The target is a DUF2442 domain-containing protein from Streptomyces, possibly a single domain of it, and the binder is a helical minibinder of 93 residues.

Target sequence: MEHAPIVVHRIAPSGGRRVTIRVGGTETVLGVAHKDADLIEFLRRVELPDPDELVFGDSTAIEWQADGPHVYEAEDEPPPADLP

Starting binder: NARALREIRRFLREFPTLKREVAAAEAANDLERAERKVVGFLLKLALLIESLRRRGALDDPEVLRAAERMAREINGWIGRALQRIRRRMRAQQ

The target's site combines a hydrophobic patch (P5, I6, I21, V23, V46, L48) with a polar rim (T26, T28, E47, T60). The binder initially lays helix 2 across it. All structures and effects here are computed rather than measured, and real binding may differ.

## Variant 1: K44R

In the K44R variant, predicted recognition of the target is essentially intact. Binder K44, on helix 2, forms a salt bridge with target E47, whereas arginine keeps the charge but finds no stable partner. The bridge therefore seems dispensable. The starting binder remains the parent sequence, the best design so far.

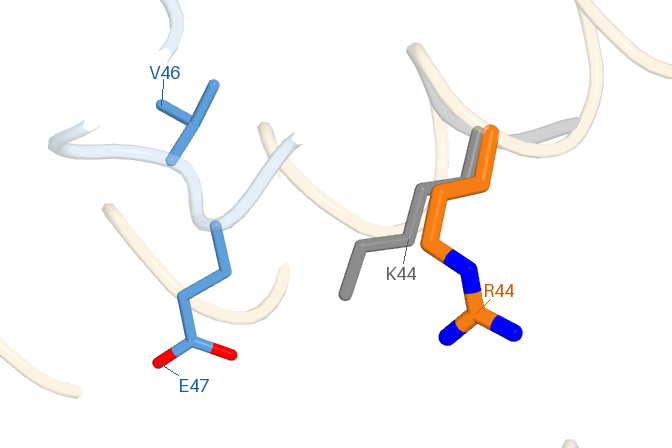
K44R near target V46 and E47, with the old side chain gray, the new one orange and target residues blue. In every panel, a dashed line is a polar contact in that particular model; the description keeps to bonds found in a majority of the models.

## Variant 2: V39W

For V39W, we'd expect binding on par with the parent sequence's. Valine on helix 2 touches target T28, and the larger indole also reaches I21, T26 and E27. The wider contact brings no evident benefit, so valine stays.

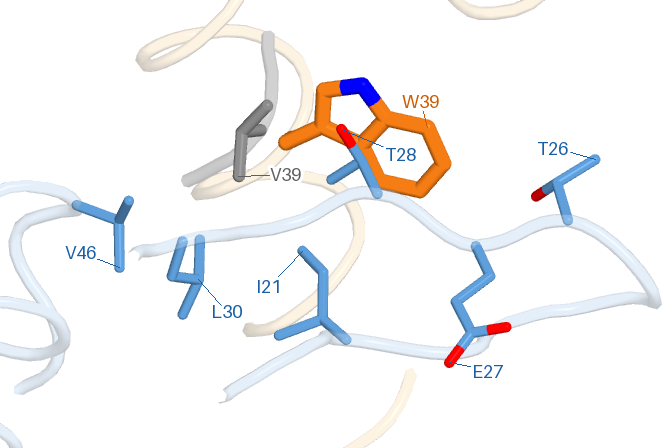
V39W among target I21, T26, E27 and T28.

## Variant 3: R36H/A46W

R36H/A46W greatly strengthens predicted binding. On helix 2, H36 settles against target V46, which arginine only grazes. W46 keeps alanine's contact with target P5 and trades V23 for M1 and A61. Binder K44 now meets target P49, while binder E50 loses its hydrogen bond to target T60. More buried nonpolar surface plausibly explains the gain, though neither mutation is tested alone. Both enter the parent sequence.

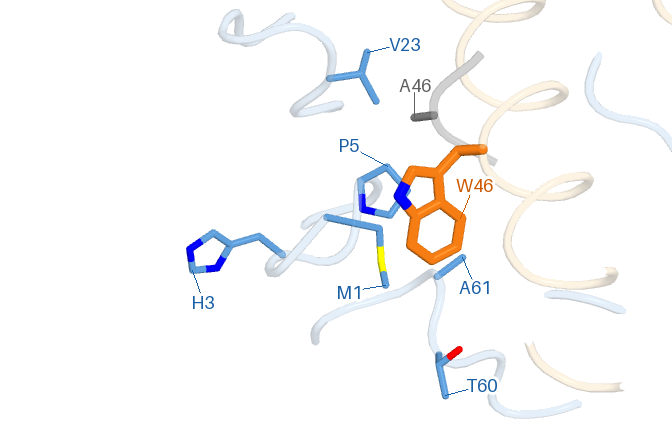
A46W near target M1, P5, V23 and A61.

## Variant 4: V39H

The computed verdict on V39H is strongly detrimental. Histidine retains valine's contacts with target I21 and T28 and adds V46, so lost contact is no explanation. Since tryptophan is tolerated in the starting binder, burying a polar ring is a likelier problem than size. Valine stays.

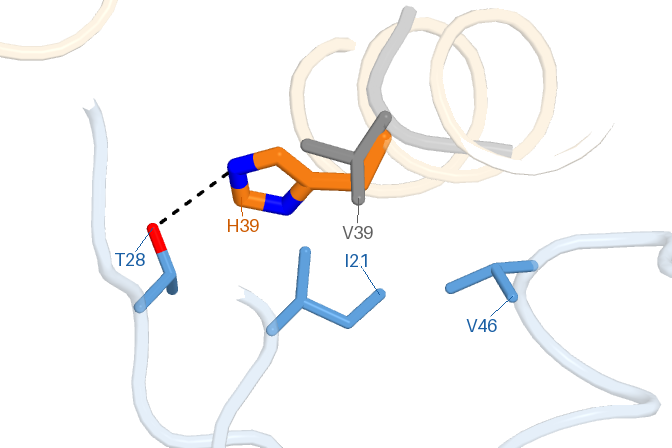
V39H beside target I21, T28 and V46.

## Variant 5: E35S/V39R/R86N

E35S/V39R/R86N is predicted to render the binder far less potent, and is dropped. No reliable bound arrangement emerges. In the parent sequence, E35 grazes target T28, V39 rests on target I21 and T28, and R86 on helix 3 hydrogen-bonds to target T26 and T28. A charge beside the hydrophobic patch, or the loss of those bonds, could be responsible.

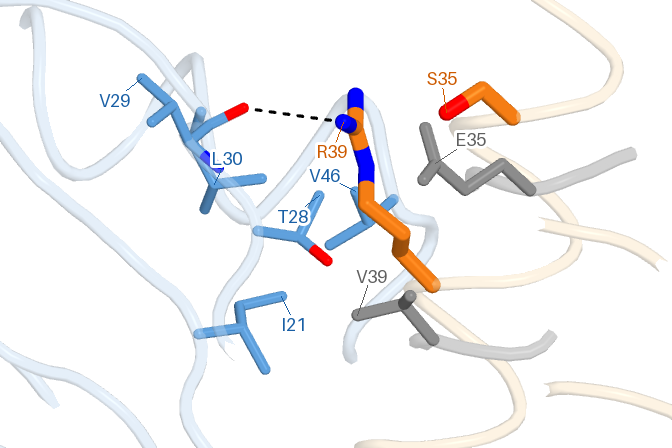
V39R and E35S near target I21, T28 and V46.

## Variant 6: E35A/W46F/L47G

E35A/W46F/L47G is expected to bind much less avidly than the parent sequence, and its placement on the target is uncertain. All three side chains shrink. Glycine removes the leucine that covers target L48 and may also loosen helix 2, but its effect cannot be separated from the others. None is kept.

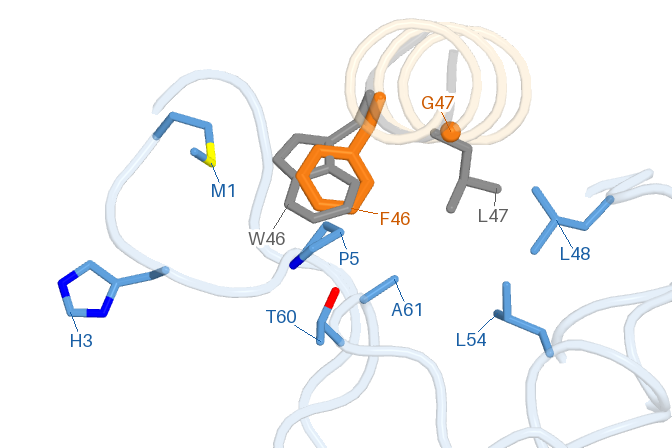
W46F and L47G, overlaid on the parent's pose, near target P5, L48 and A61.

## Variant 7: L42G/K44R/W46F

In L42G/K44R/W46F, modelled recognition of the target is better. G42 nearly loses touch with target V23, R44 stays against target P49, and F46 holds target P5 and A61 while releasing M1. Binder L82 gains contact with target T26, perhaps because smaller side chains let helix 3 settle closer. All three mutations carry forward. Phenylalanine's success here suggests that W46F alone does not explain variant 6.

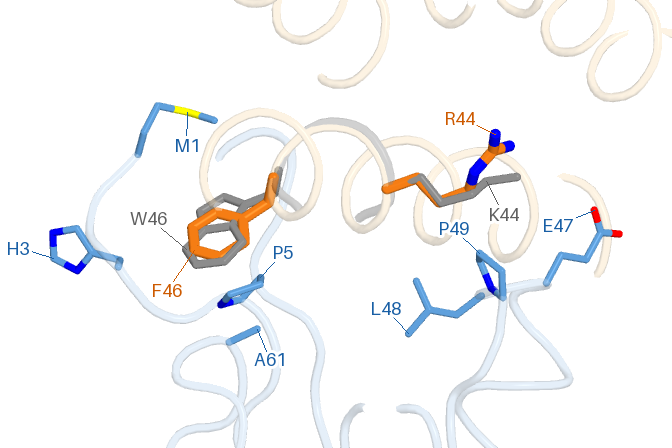
W46F and K44R with target M1, P5, P49 and A61.

## Variant 8: L43F/F46H

For L43F/F46H, we'd expect much weaker binding than the parent sequence's. Binder L43 sits centrally on target P5, I6, I21 and L48, and phenylalanine extends to L54 and A61. H46 keeps target P5 but loses A61, and binder R86 loses its bond to target T26. Central crowding or a more polar ring at 46 may be the cost. Both are dropped.

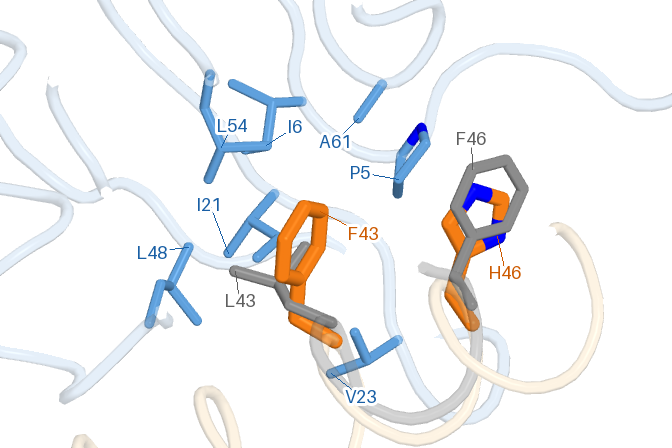
L43F and F46H against target P5, I6, I21, L48 and A61.

## Variant 9: K37H/L43M/E50Q

K37H/L43M/E50Q sharply weakens predicted binding. Along helix 2, H37 gives up lysine's salt bridge to target E47, and M43 loses target I21. Q50 gains a hydrogen bond to target T60, apparently too little to offset the lost charge pairing and packing. The parent sequence stands.

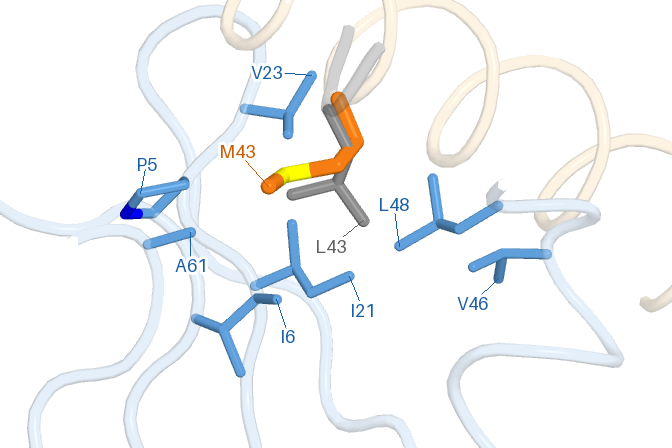
L43M among target P5, I6, I21 and L48.

## Variant 10: N75D

The computed verdict on N75D is inconsequential. Asparagine on helix 3 has no persistent target contact, while aspartate accepts a hydrogen bond from the backbone of target G24. The cost of stripping water from a carboxylate may cancel that gain. Asparagine stays.

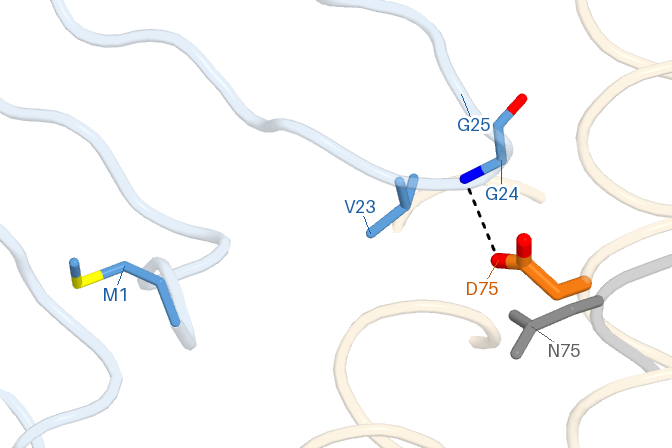
N75D beside target V23, G24 and G25.

## Variant 11: R44V

R44V leaves the modelled binder neither more nor less potent. Both side chains lean on target P49, suggesting that a little nonpolar surface suffices and the charge adds little. Arginine stays.

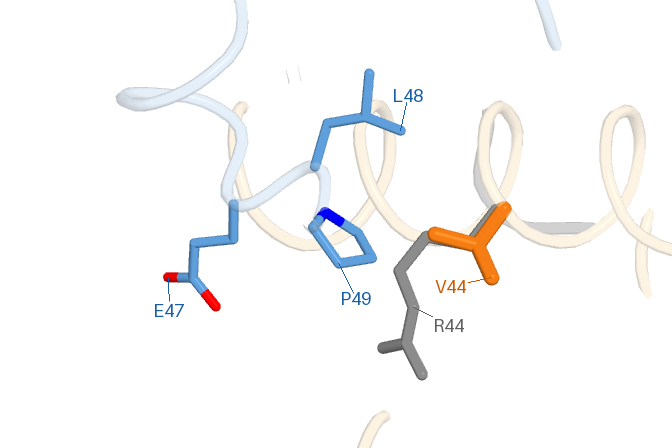
R44V near target E47, L48 and P49.

## Variant 12: G40M/R54N/R86N

G40M/R54N/R86N is expected to bind far less avidly than the parent sequence, with no dependable docking geometry. Beforehand, binder G40 and R54 only brush target V46 and T60, respectively. Methionine may not fit where glycine sits, and asparagine may be too short to replace arginine's bonds to target T26 and T28. All three are discarded.

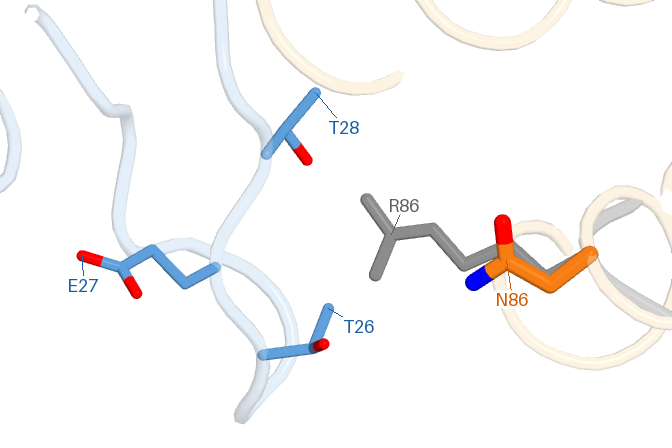
R86N, overlaid on the parent's pose, near target T26, E27 and T28.

## Variant 13: R86H

In R86H, predicted recognition of the target is better. Histidine gives up the hydrogen bond to target T26 but both bonds to and lies against T28. Binder N75 also comes to rest on target G24. A compact ring may seat helix 3 more snugly than flexible arginine does. R86H joins the parent sequence.

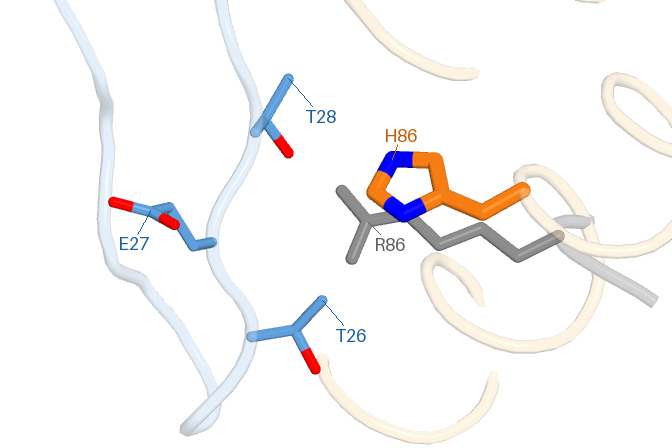
R86H beside target T26, E27 and T28.

## Variant 14: H36R/P61E/H86R

For H36R/P61E/H86R, we'd expect far weaker binding than the parent sequence's. Binder position 36 shifts from target V46 to R45, bringing like charges together. R86 regains target T26 but loses histidine's packing against T28, reversing the previous change. Binder position 61, on helix 3, makes no lasting target contact either way. The two reversions are the likelier causes, and nothing is kept.

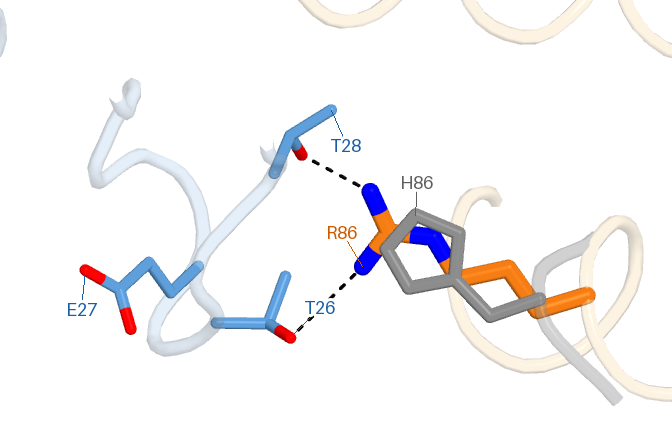
H86R beside target T26, E27 and T28.

## Variant 15: E35F/F46R

E35F/F46R greatly weakens modelled binding. F35 touches target T28 just as glutamate does. R46 keeps target P5 and hydrogen-bonds to the backbone of target H3 and R22, but loses A61. Binder V39, L43 and L47 each shed a contact too, suggesting that the new bonds come at the expense of helix 2's fit. Both mutations are dropped.

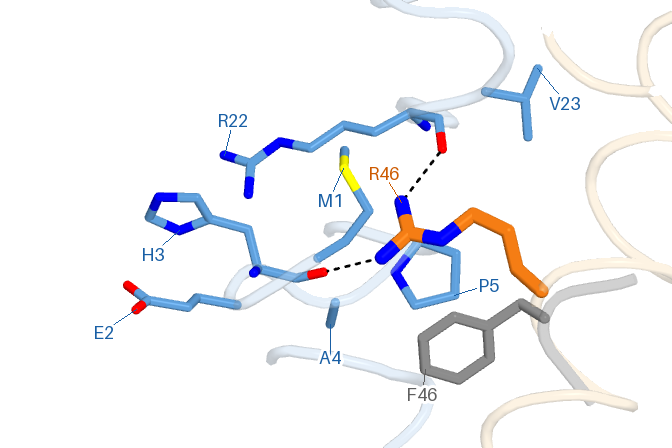
F46R near target H3, P5 and R22.

## Variant 16: G40F/G79T

The computed verdict on G40F/G79T is strongly detrimental. F40 reaches target L30 and V46, while binder H36 loses target V46 and binder K37 loses its bridge to target E47. On helix 3, T79 lacks glycine's light touch on target G24 and T26. Added bulk at either position may shift the helices, so both glycines stay.

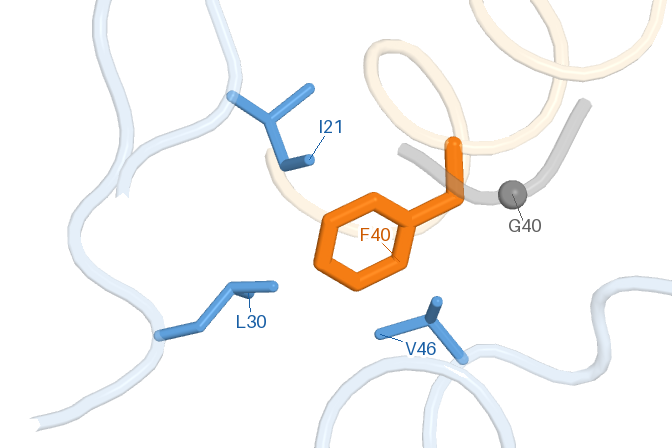
G40F near target I21, L30 and V46.

## Variant 17: K37R/L43V

K37R/L43V is predicted to render the binder neither more nor less potent. R37 preserves the salt bridge to target E47, and V43 still meets target P5, I6, I21 and L48. Retaining both the charge and a branched aliphatic side chain may explain the contrast with variant 9. The parent sequence stands.

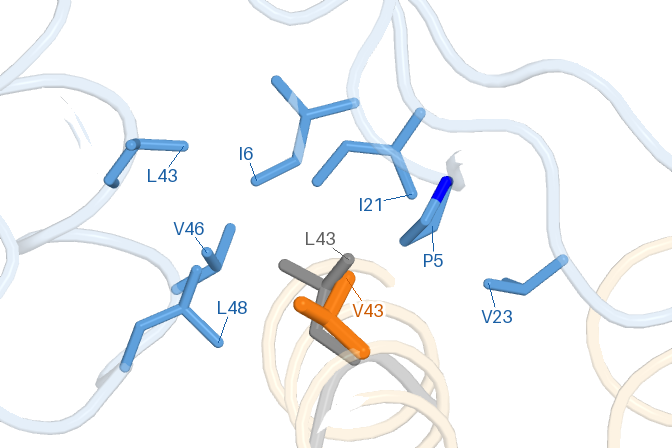
L43V among target P5, I6, I21 and L48.

## Final design

The best design is variant 13, which carries R36H/L42G/K44R/A46F/R86H relative to the start and is predicted to bind far better, with a confidently modelled interface.

Final sequence: NARALREIRRFLREFPTLKREVAAAEAANDLERAEHKVVGFGLRLFLLIESLRRRGALDDPEVLRAAERMAREINGWIGRALQRIHRRMRAQQ

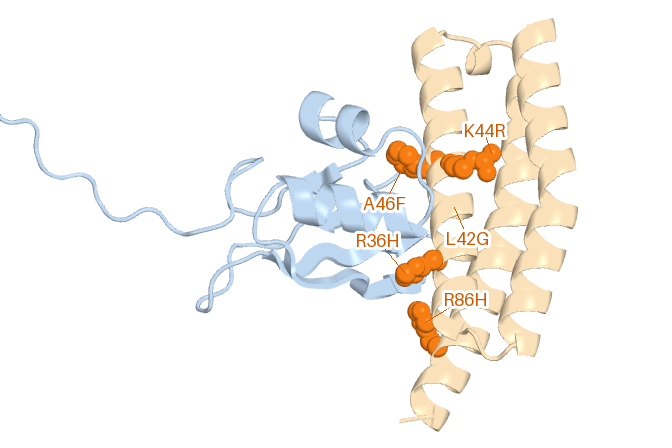
The final complex, with the target pale blue, the binder pale orange and side chains that differ from the start as orange spheres.

The predictions favor a nonpolar face on binder helix 2: valine at 39 against target I21, leucine or valine at 43 in the central patch, phenylalanine or tryptophan at 46 over target P5 and A61, and leucine at 47 on target L48 and L54. Around it, they favor histidine at 36 against target V46, a positive charge at 37 facing target E47, and histidine at 86 on target T28. Binder I78 and L82 extend the packing along helix 3, while position 44 is permissive.

The predictions disfavor polar or charged side chains at binder positions 39 and 46, an aromatic ring at 43, bulk at 40, glycine at 47 and asparagine at 86, although only V39H among these is tested alone. Extra contacts or hydrogen bonds do not by themselves improve predicted binding, particularly when the existing packing is disturbed.